Researcher: The target is 2-amino-4-hydroxy-6-hydroxymethyldihydropteridine diphosphokinase from an unclassified Halomonas.

Target sequence: MSLVCLSLGSNVDPATHLGACFEALTRTFDAVRISRVFESEPVGCQAAVNFFNAVVAFESDWSPQALNAWTKAQEAALNPRAPRSRHAPRALDIDLLSVGDTCADFEGFTLPRQDITHYAFVLKPLAELLPNERHPRCKTPYATLFARADFSDQPLWPVAFSFRGVAISP

Starting nanobody sequence: QVQLVESGGGLVQSGDSLRLSCTASGRISDIAYAGWYRQAPGKRRELVADITDEGDTNYADSVKGRFTISRDNTKDTVYLQMNSLKPEDTAVYYCNAFLLRGRGYYWGKGTQVTVSS

Modeller: Every structure and outcome here is computed, and none comes from measurement.

Researcher: Numbering sequentially along each chain, does asparagine in place of the binder's Ala32, in CDR1, enhance binding?

Modeller: No, it reduces predicted binding, so the starting design remains the baseline. Ala32 rests against the target's Val166, a nonpolar pairing. With the polar asparagine, the binder cannot be placed reliably, leaving the cause uncertain.

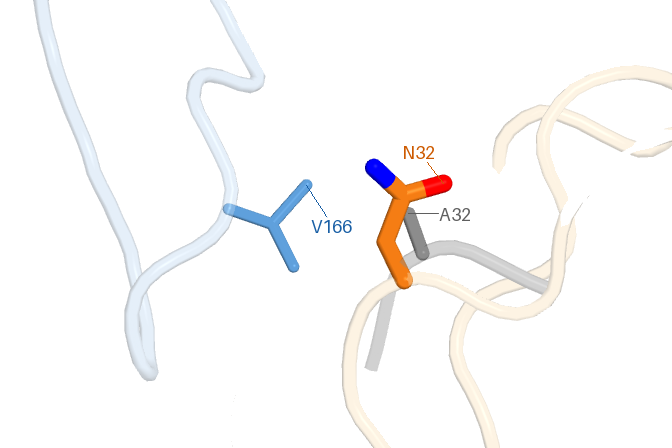
Asparagine in place of Ala32 near target Val166, with the old side chain gray, the new one orange and target residues blue. These views use one predicted model apiece and draw its polar contacts as dashes; the text follows the consensus of the predictions, so the two can differ.

Researcher: Should glutamate in place of Gly102 with phenylalanine in place of Arg103, both in CDR3, count as a gain-of-binding variant?

Modeller: No, it is predicted to lose binding. Gly102's backbone hydrogen-bonds to target Arg33. Arg103 pairs backbones with target Ile34, hydrogen-bonds to the backbone of Ile34, Ser35 and Ile168, and touches Leu129. Phenylalanine has no side-chain donors for such bonds, but the variant's placement is uncertain and neither edit is isolated.

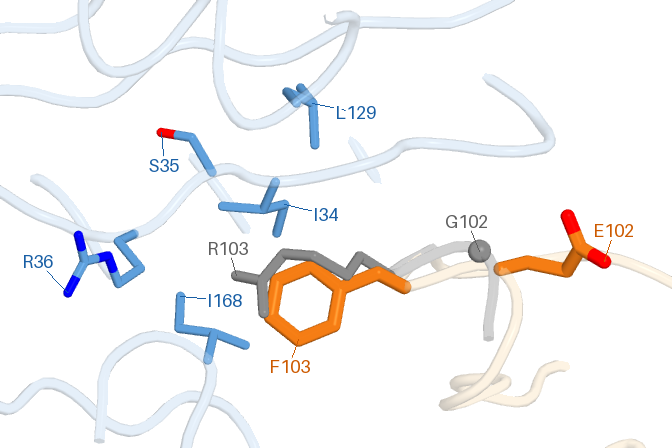
Glutamate in place of Gly102 and phenylalanine in place of Arg103, with target Ile34, Ser35, Leu129 and Ile168.

Researcher: With tyrosine in place of Ala32, does the binder hold more tightly or more loosely than the baseline?

Modeller: More loosely, by prediction. A bulky ring may not fit where alanine's methyl meets target Val166, though there is no dependable structure to confirm it.

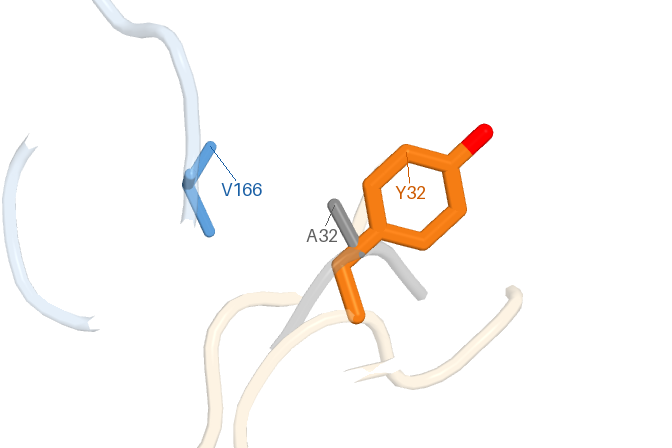
Tyrosine in place of Ala32, with target Val166.

Researcher: Does leucine in place of Arg103 enhance binding?

Modeller: No, computed binding falls, and no clear binding mode emerges. Leucine cannot donate arginine's hydrogen bonds to the target backbone at Ile34, Ser35 and Ile168, which may explain the loss.

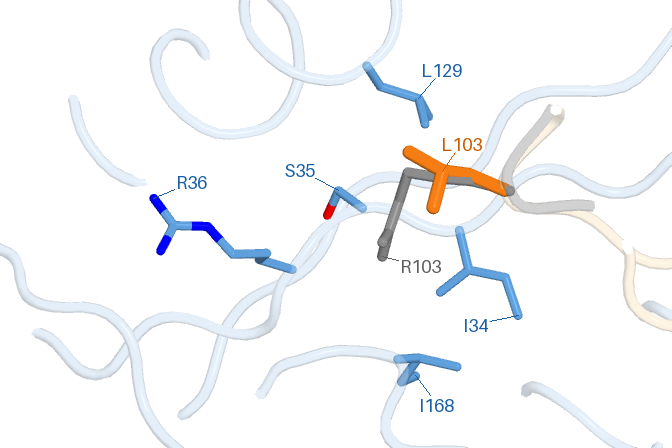
Leucine in place of Arg103, with target Ile34, Ser35, Leu129 and Ile168.

Researcher: Is serine in place of Ala32 with arginine in place of Tyr33, both in CDR1, a gain-of-binding variant?

Modeller: No, it is expected to lose binding. Both original residues touch target Val166, and Tyr33 also lies against target Arg164. The edits may weaken nonpolar contact and bring like charges together, but the geometry is unresolved and either could be responsible.

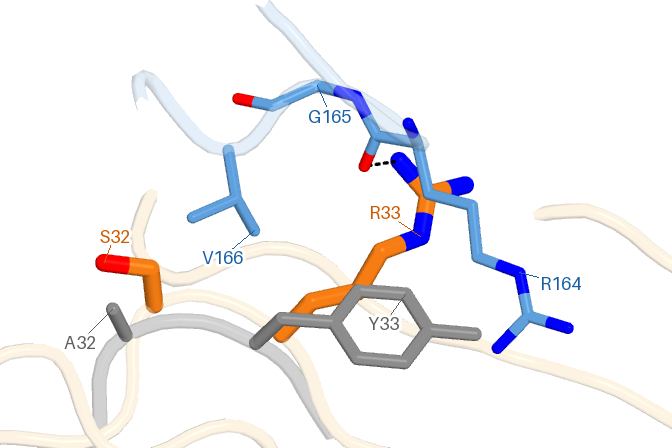
Serine in place of Ala32 and arginine in place of Tyr33, with target Arg164, Gly165 and Val166.

Researcher: Is binding tighter or looser with methionine in place of Tyr33 and tyrosine in place of Gly102?

Modeller: Looser, as modelled. One edit removes the ring lying against target Arg164 and Val166; the other replaces a flexible glycine bonded to target Arg33. Their effects cannot be separated, and the new contacts are unknown.

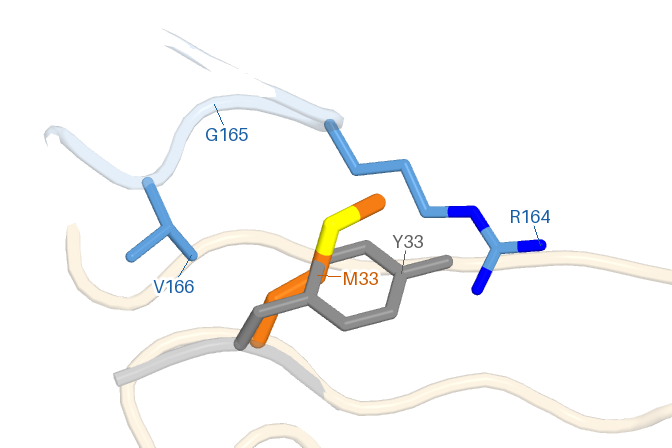
Methionine in place of Tyr33, with target Arg164, Gly165 and Val166.

Researcher: Does leucine in place of Ile28, in CDR1, enhance binding?

Modeller: Yes, it enhances predicted binding and becomes the baseline. Neither residue touches the target consistently, so contacts do not explain the gain.

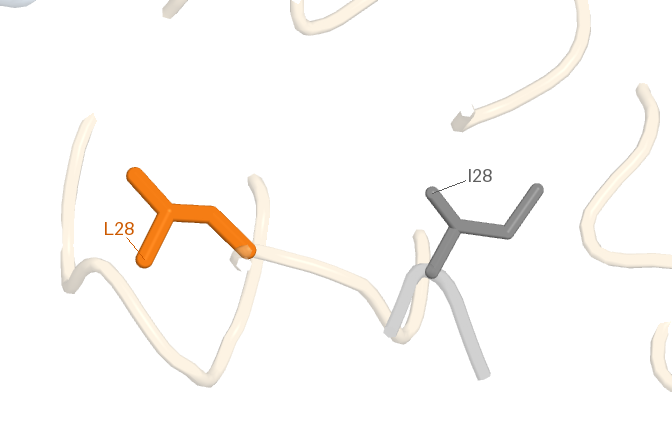
Leucine in place of Ile28, with the old binder laid onto the new pose and no target residue close enough to draw.

Researcher: With Leu28 present, does asparagine in place of Ala32 count as a gain?

Modeller: No, it brings a large predicted loss. Alanine still meets target Val166 in the baseline, while the variant has no trustworthy placement. Asparagine may suit that contact poorly in this setting.

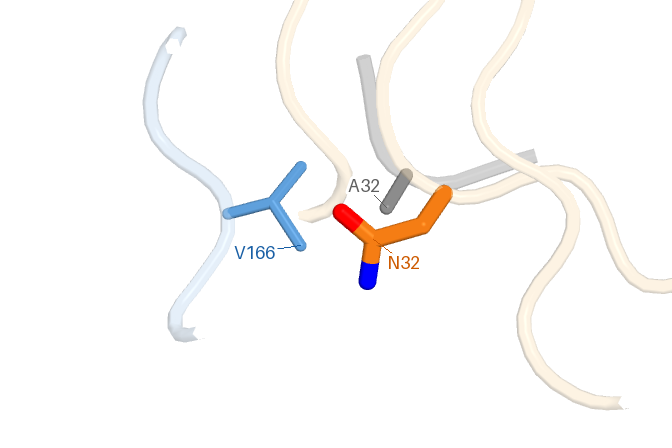
Asparagine in place of Ala32, with target Val166.

Researcher: Does arginine in place of Gly104, in CDR3, make binding tighter or looser?

Modeller: Far looser, the prediction says. Gly104 only grazes target Val32 and Arg33. A long, positive side chain might crowd that strand or repel Arg33, but the variant's arrangement is too uncertain to tell.

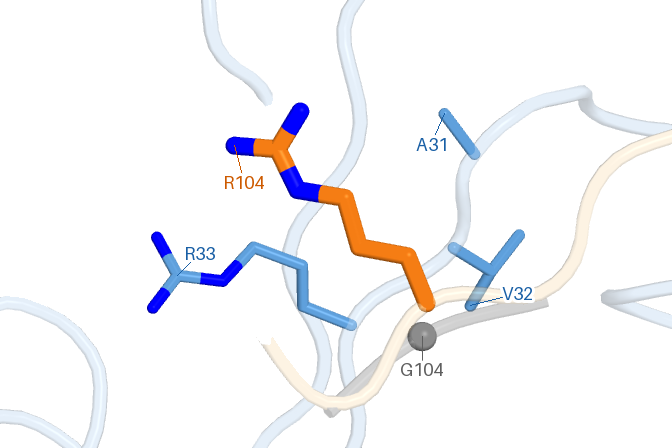
Arginine in place of Gly104, with target Ala31, Val32 and Arg33.

Researcher: Does proline in place of Asp53, in CDR2, enhance binding?

Modeller: Yes, predicted binding improves greatly, and Pro53 joins Leu28 in the baseline. Aspartate makes no lasting contact, whereas proline sits against target Gly165 and Val166. Its nonpolar ring probably suits this uncharged stretch of loop better than a carboxylate does. Meanwhile, the binder's Ala32 loses its packing against Val166.

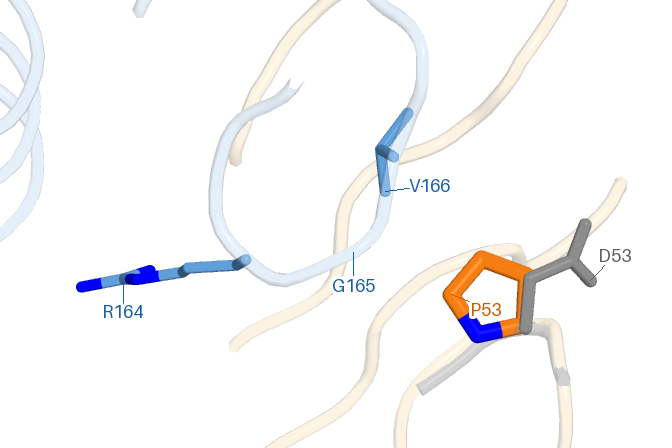
Proline in place of Asp53, with target Arg164, Gly165 and Val166.

Researcher: Should valine in place of Arg103 be considered a gain-of-binding variant?

Modeller: No, computed binding drops sharply. Arginine's hydrogen bonds to target Ile34, Ser35 and Ile168 give way to faint contact with Val32, Arg33 and Ile34. As with leucine, a nonpolar side chain seems unable to stand in for a long hydrogen-bond donor.

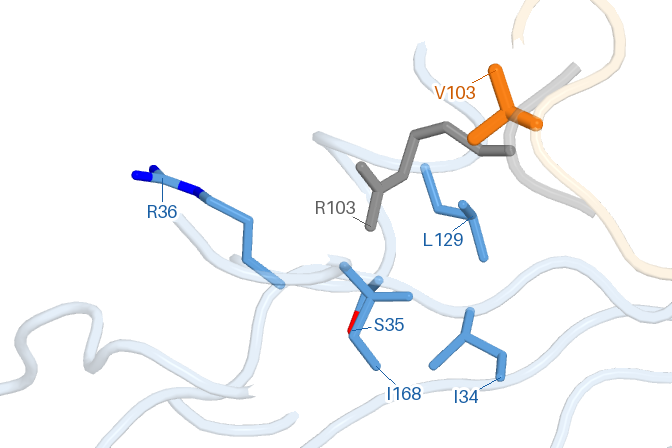
Valine in place of Arg103, with target Ile34, Ser35, Leu129 and Ile168.

Researcher: Is binding tighter or looser with proline in place of Tyr106, in CDR3?

Modeller: Much looser, by prediction. Proline keeps tyrosine's contact with target Ala31, but the binder's Tyr105 loses its hydrogen bond to the backbone of target Phe163, and the binder's Thr52 comes away from target Gly165. Proline's constrained backbone may distort CDR3 and shift the binder.

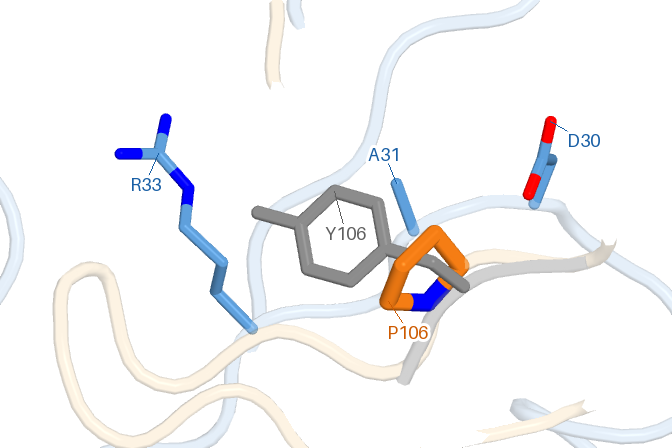
Proline in place of Tyr106, with target Asp30, Ala31 and Arg33.

Researcher: Does serine in place of Pro53 enhance binding?

Modeller: No, it greatly reduces modelled binding. Serine loses proline's contacts with target Gly165 and Val166, and neighbouring Thr52 also leaves Gly165. The binder's Ala32 regains Val166 and its Trp107 settles against target Thr26, apparently without compensating.

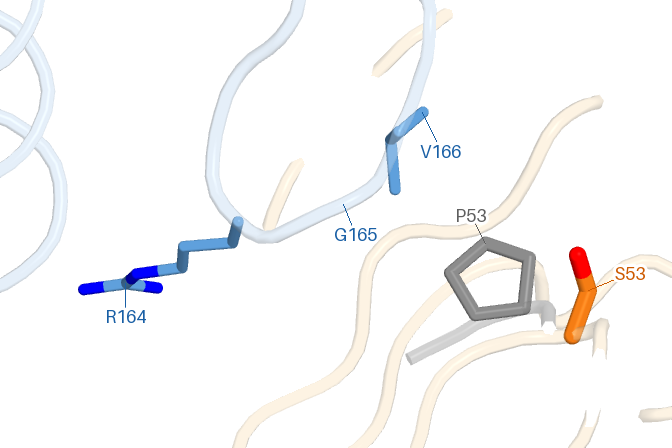
Serine in place of Pro53, with target Arg164, Gly165 and Val166.

Researcher: Is alanine in place of Pro53 a gain-of-binding variant?

Modeller: No, it is predicted to lose binding, so Pro53 stays. Alanine keeps no steady hold on the target, and the binder's Thr52 again loses target Gly165. Being nonpolar seems insufficient; proline's ring shape or rigidity probably matters.

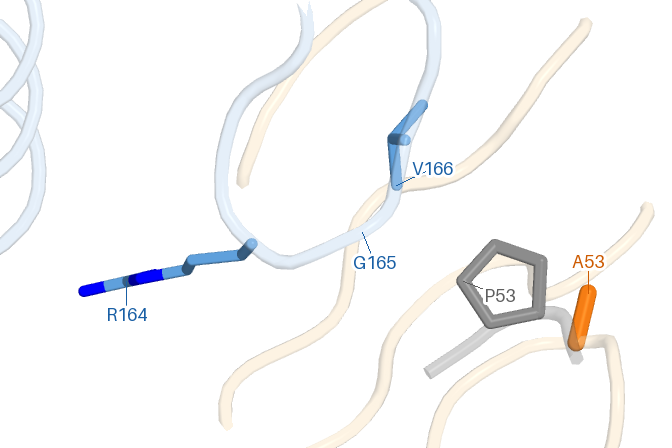
Alanine in place of Pro53, with target Arg164, Gly165 and Val166.

Researcher: With asparagine in place of Ala32 and alanine in place of Gly104, is binding tighter or looser?

Modeller: Tighter, as predicted, and both edits enter the baseline. Where glycine skims target Val32 and Arg33, Ala104 rests on target Ala31, and the binder's Trp107 gains contact with target Arg27. Position 32 only brushes target Val166 before and after, so asparagine may be tolerated now that Pro53 covers that residue. The new packing suggests a role for Ala104, but no variant isolates it.

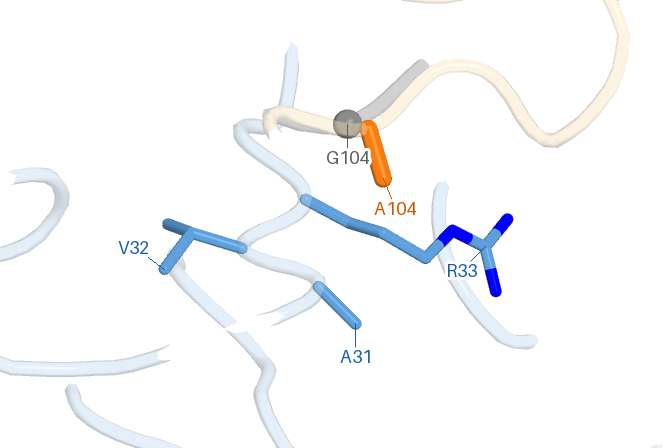
Alanine in place of Gly104, with target Ala31, Val32 and Arg33.

Researcher: Which design is best overall?

Modeller: The one carrying Leu28, Asn32, Pro53 and Ala104. It is predicted to bind far better than the start, with a confidently modelled interface.

Its sequence: QVQLVESGGGLVQSGDSLRLSCTASGRLSDINYAGWYRQAPGKRRELVADITPEGDTNYADSVKGRFTISRDNTKDTVYLQMNSLKPEDTAVYYCNAFLLRGRAYYWGKGTQVTVSS

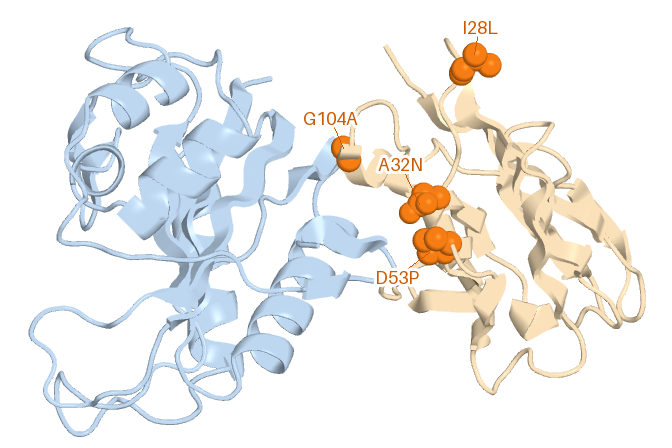
The whole final complex, with the target pale blue, the binder pale orange and side chains that differ from the start as orange spheres.

Researcher: What does this target want from a binder?

Modeller: The predictions favor covering two patches. At the target's Arg164 to Val166 loop, they favor rings for packing and polar partners for the arginine. The binder's Pro53 and Thr52 cover Gly165, Pro53 and Phe98 meet Val166, and Tyr33 lies against Arg164 while Tyr37 and Asn96 hydrogen-bond to it.

Along the target's Thr26 to Ile34 stretch, they favor aromatic packing with backbone hydrogen bonds. The binder's Tyr105 pairs backbones with Ala31 and Val32 and nestles against Thr26, Ile34 and Phe163. Its Trp107 engages Thr26, Arg27 and Asp30, while its Tyr106 and a small residue at 104 meet Ala31. Leucine at binder position 28 is preferred for unclear reasons, and arginine at 103 outperforms its replacements, although its earlier bonds are not among the final design's contacts.

In the binder, the predictions disfavor nonpolar residues at 103, arginine at 104, proline at 106 and giving up Pro53. They also disfavor enlarging position 32 while it packs against target Val166.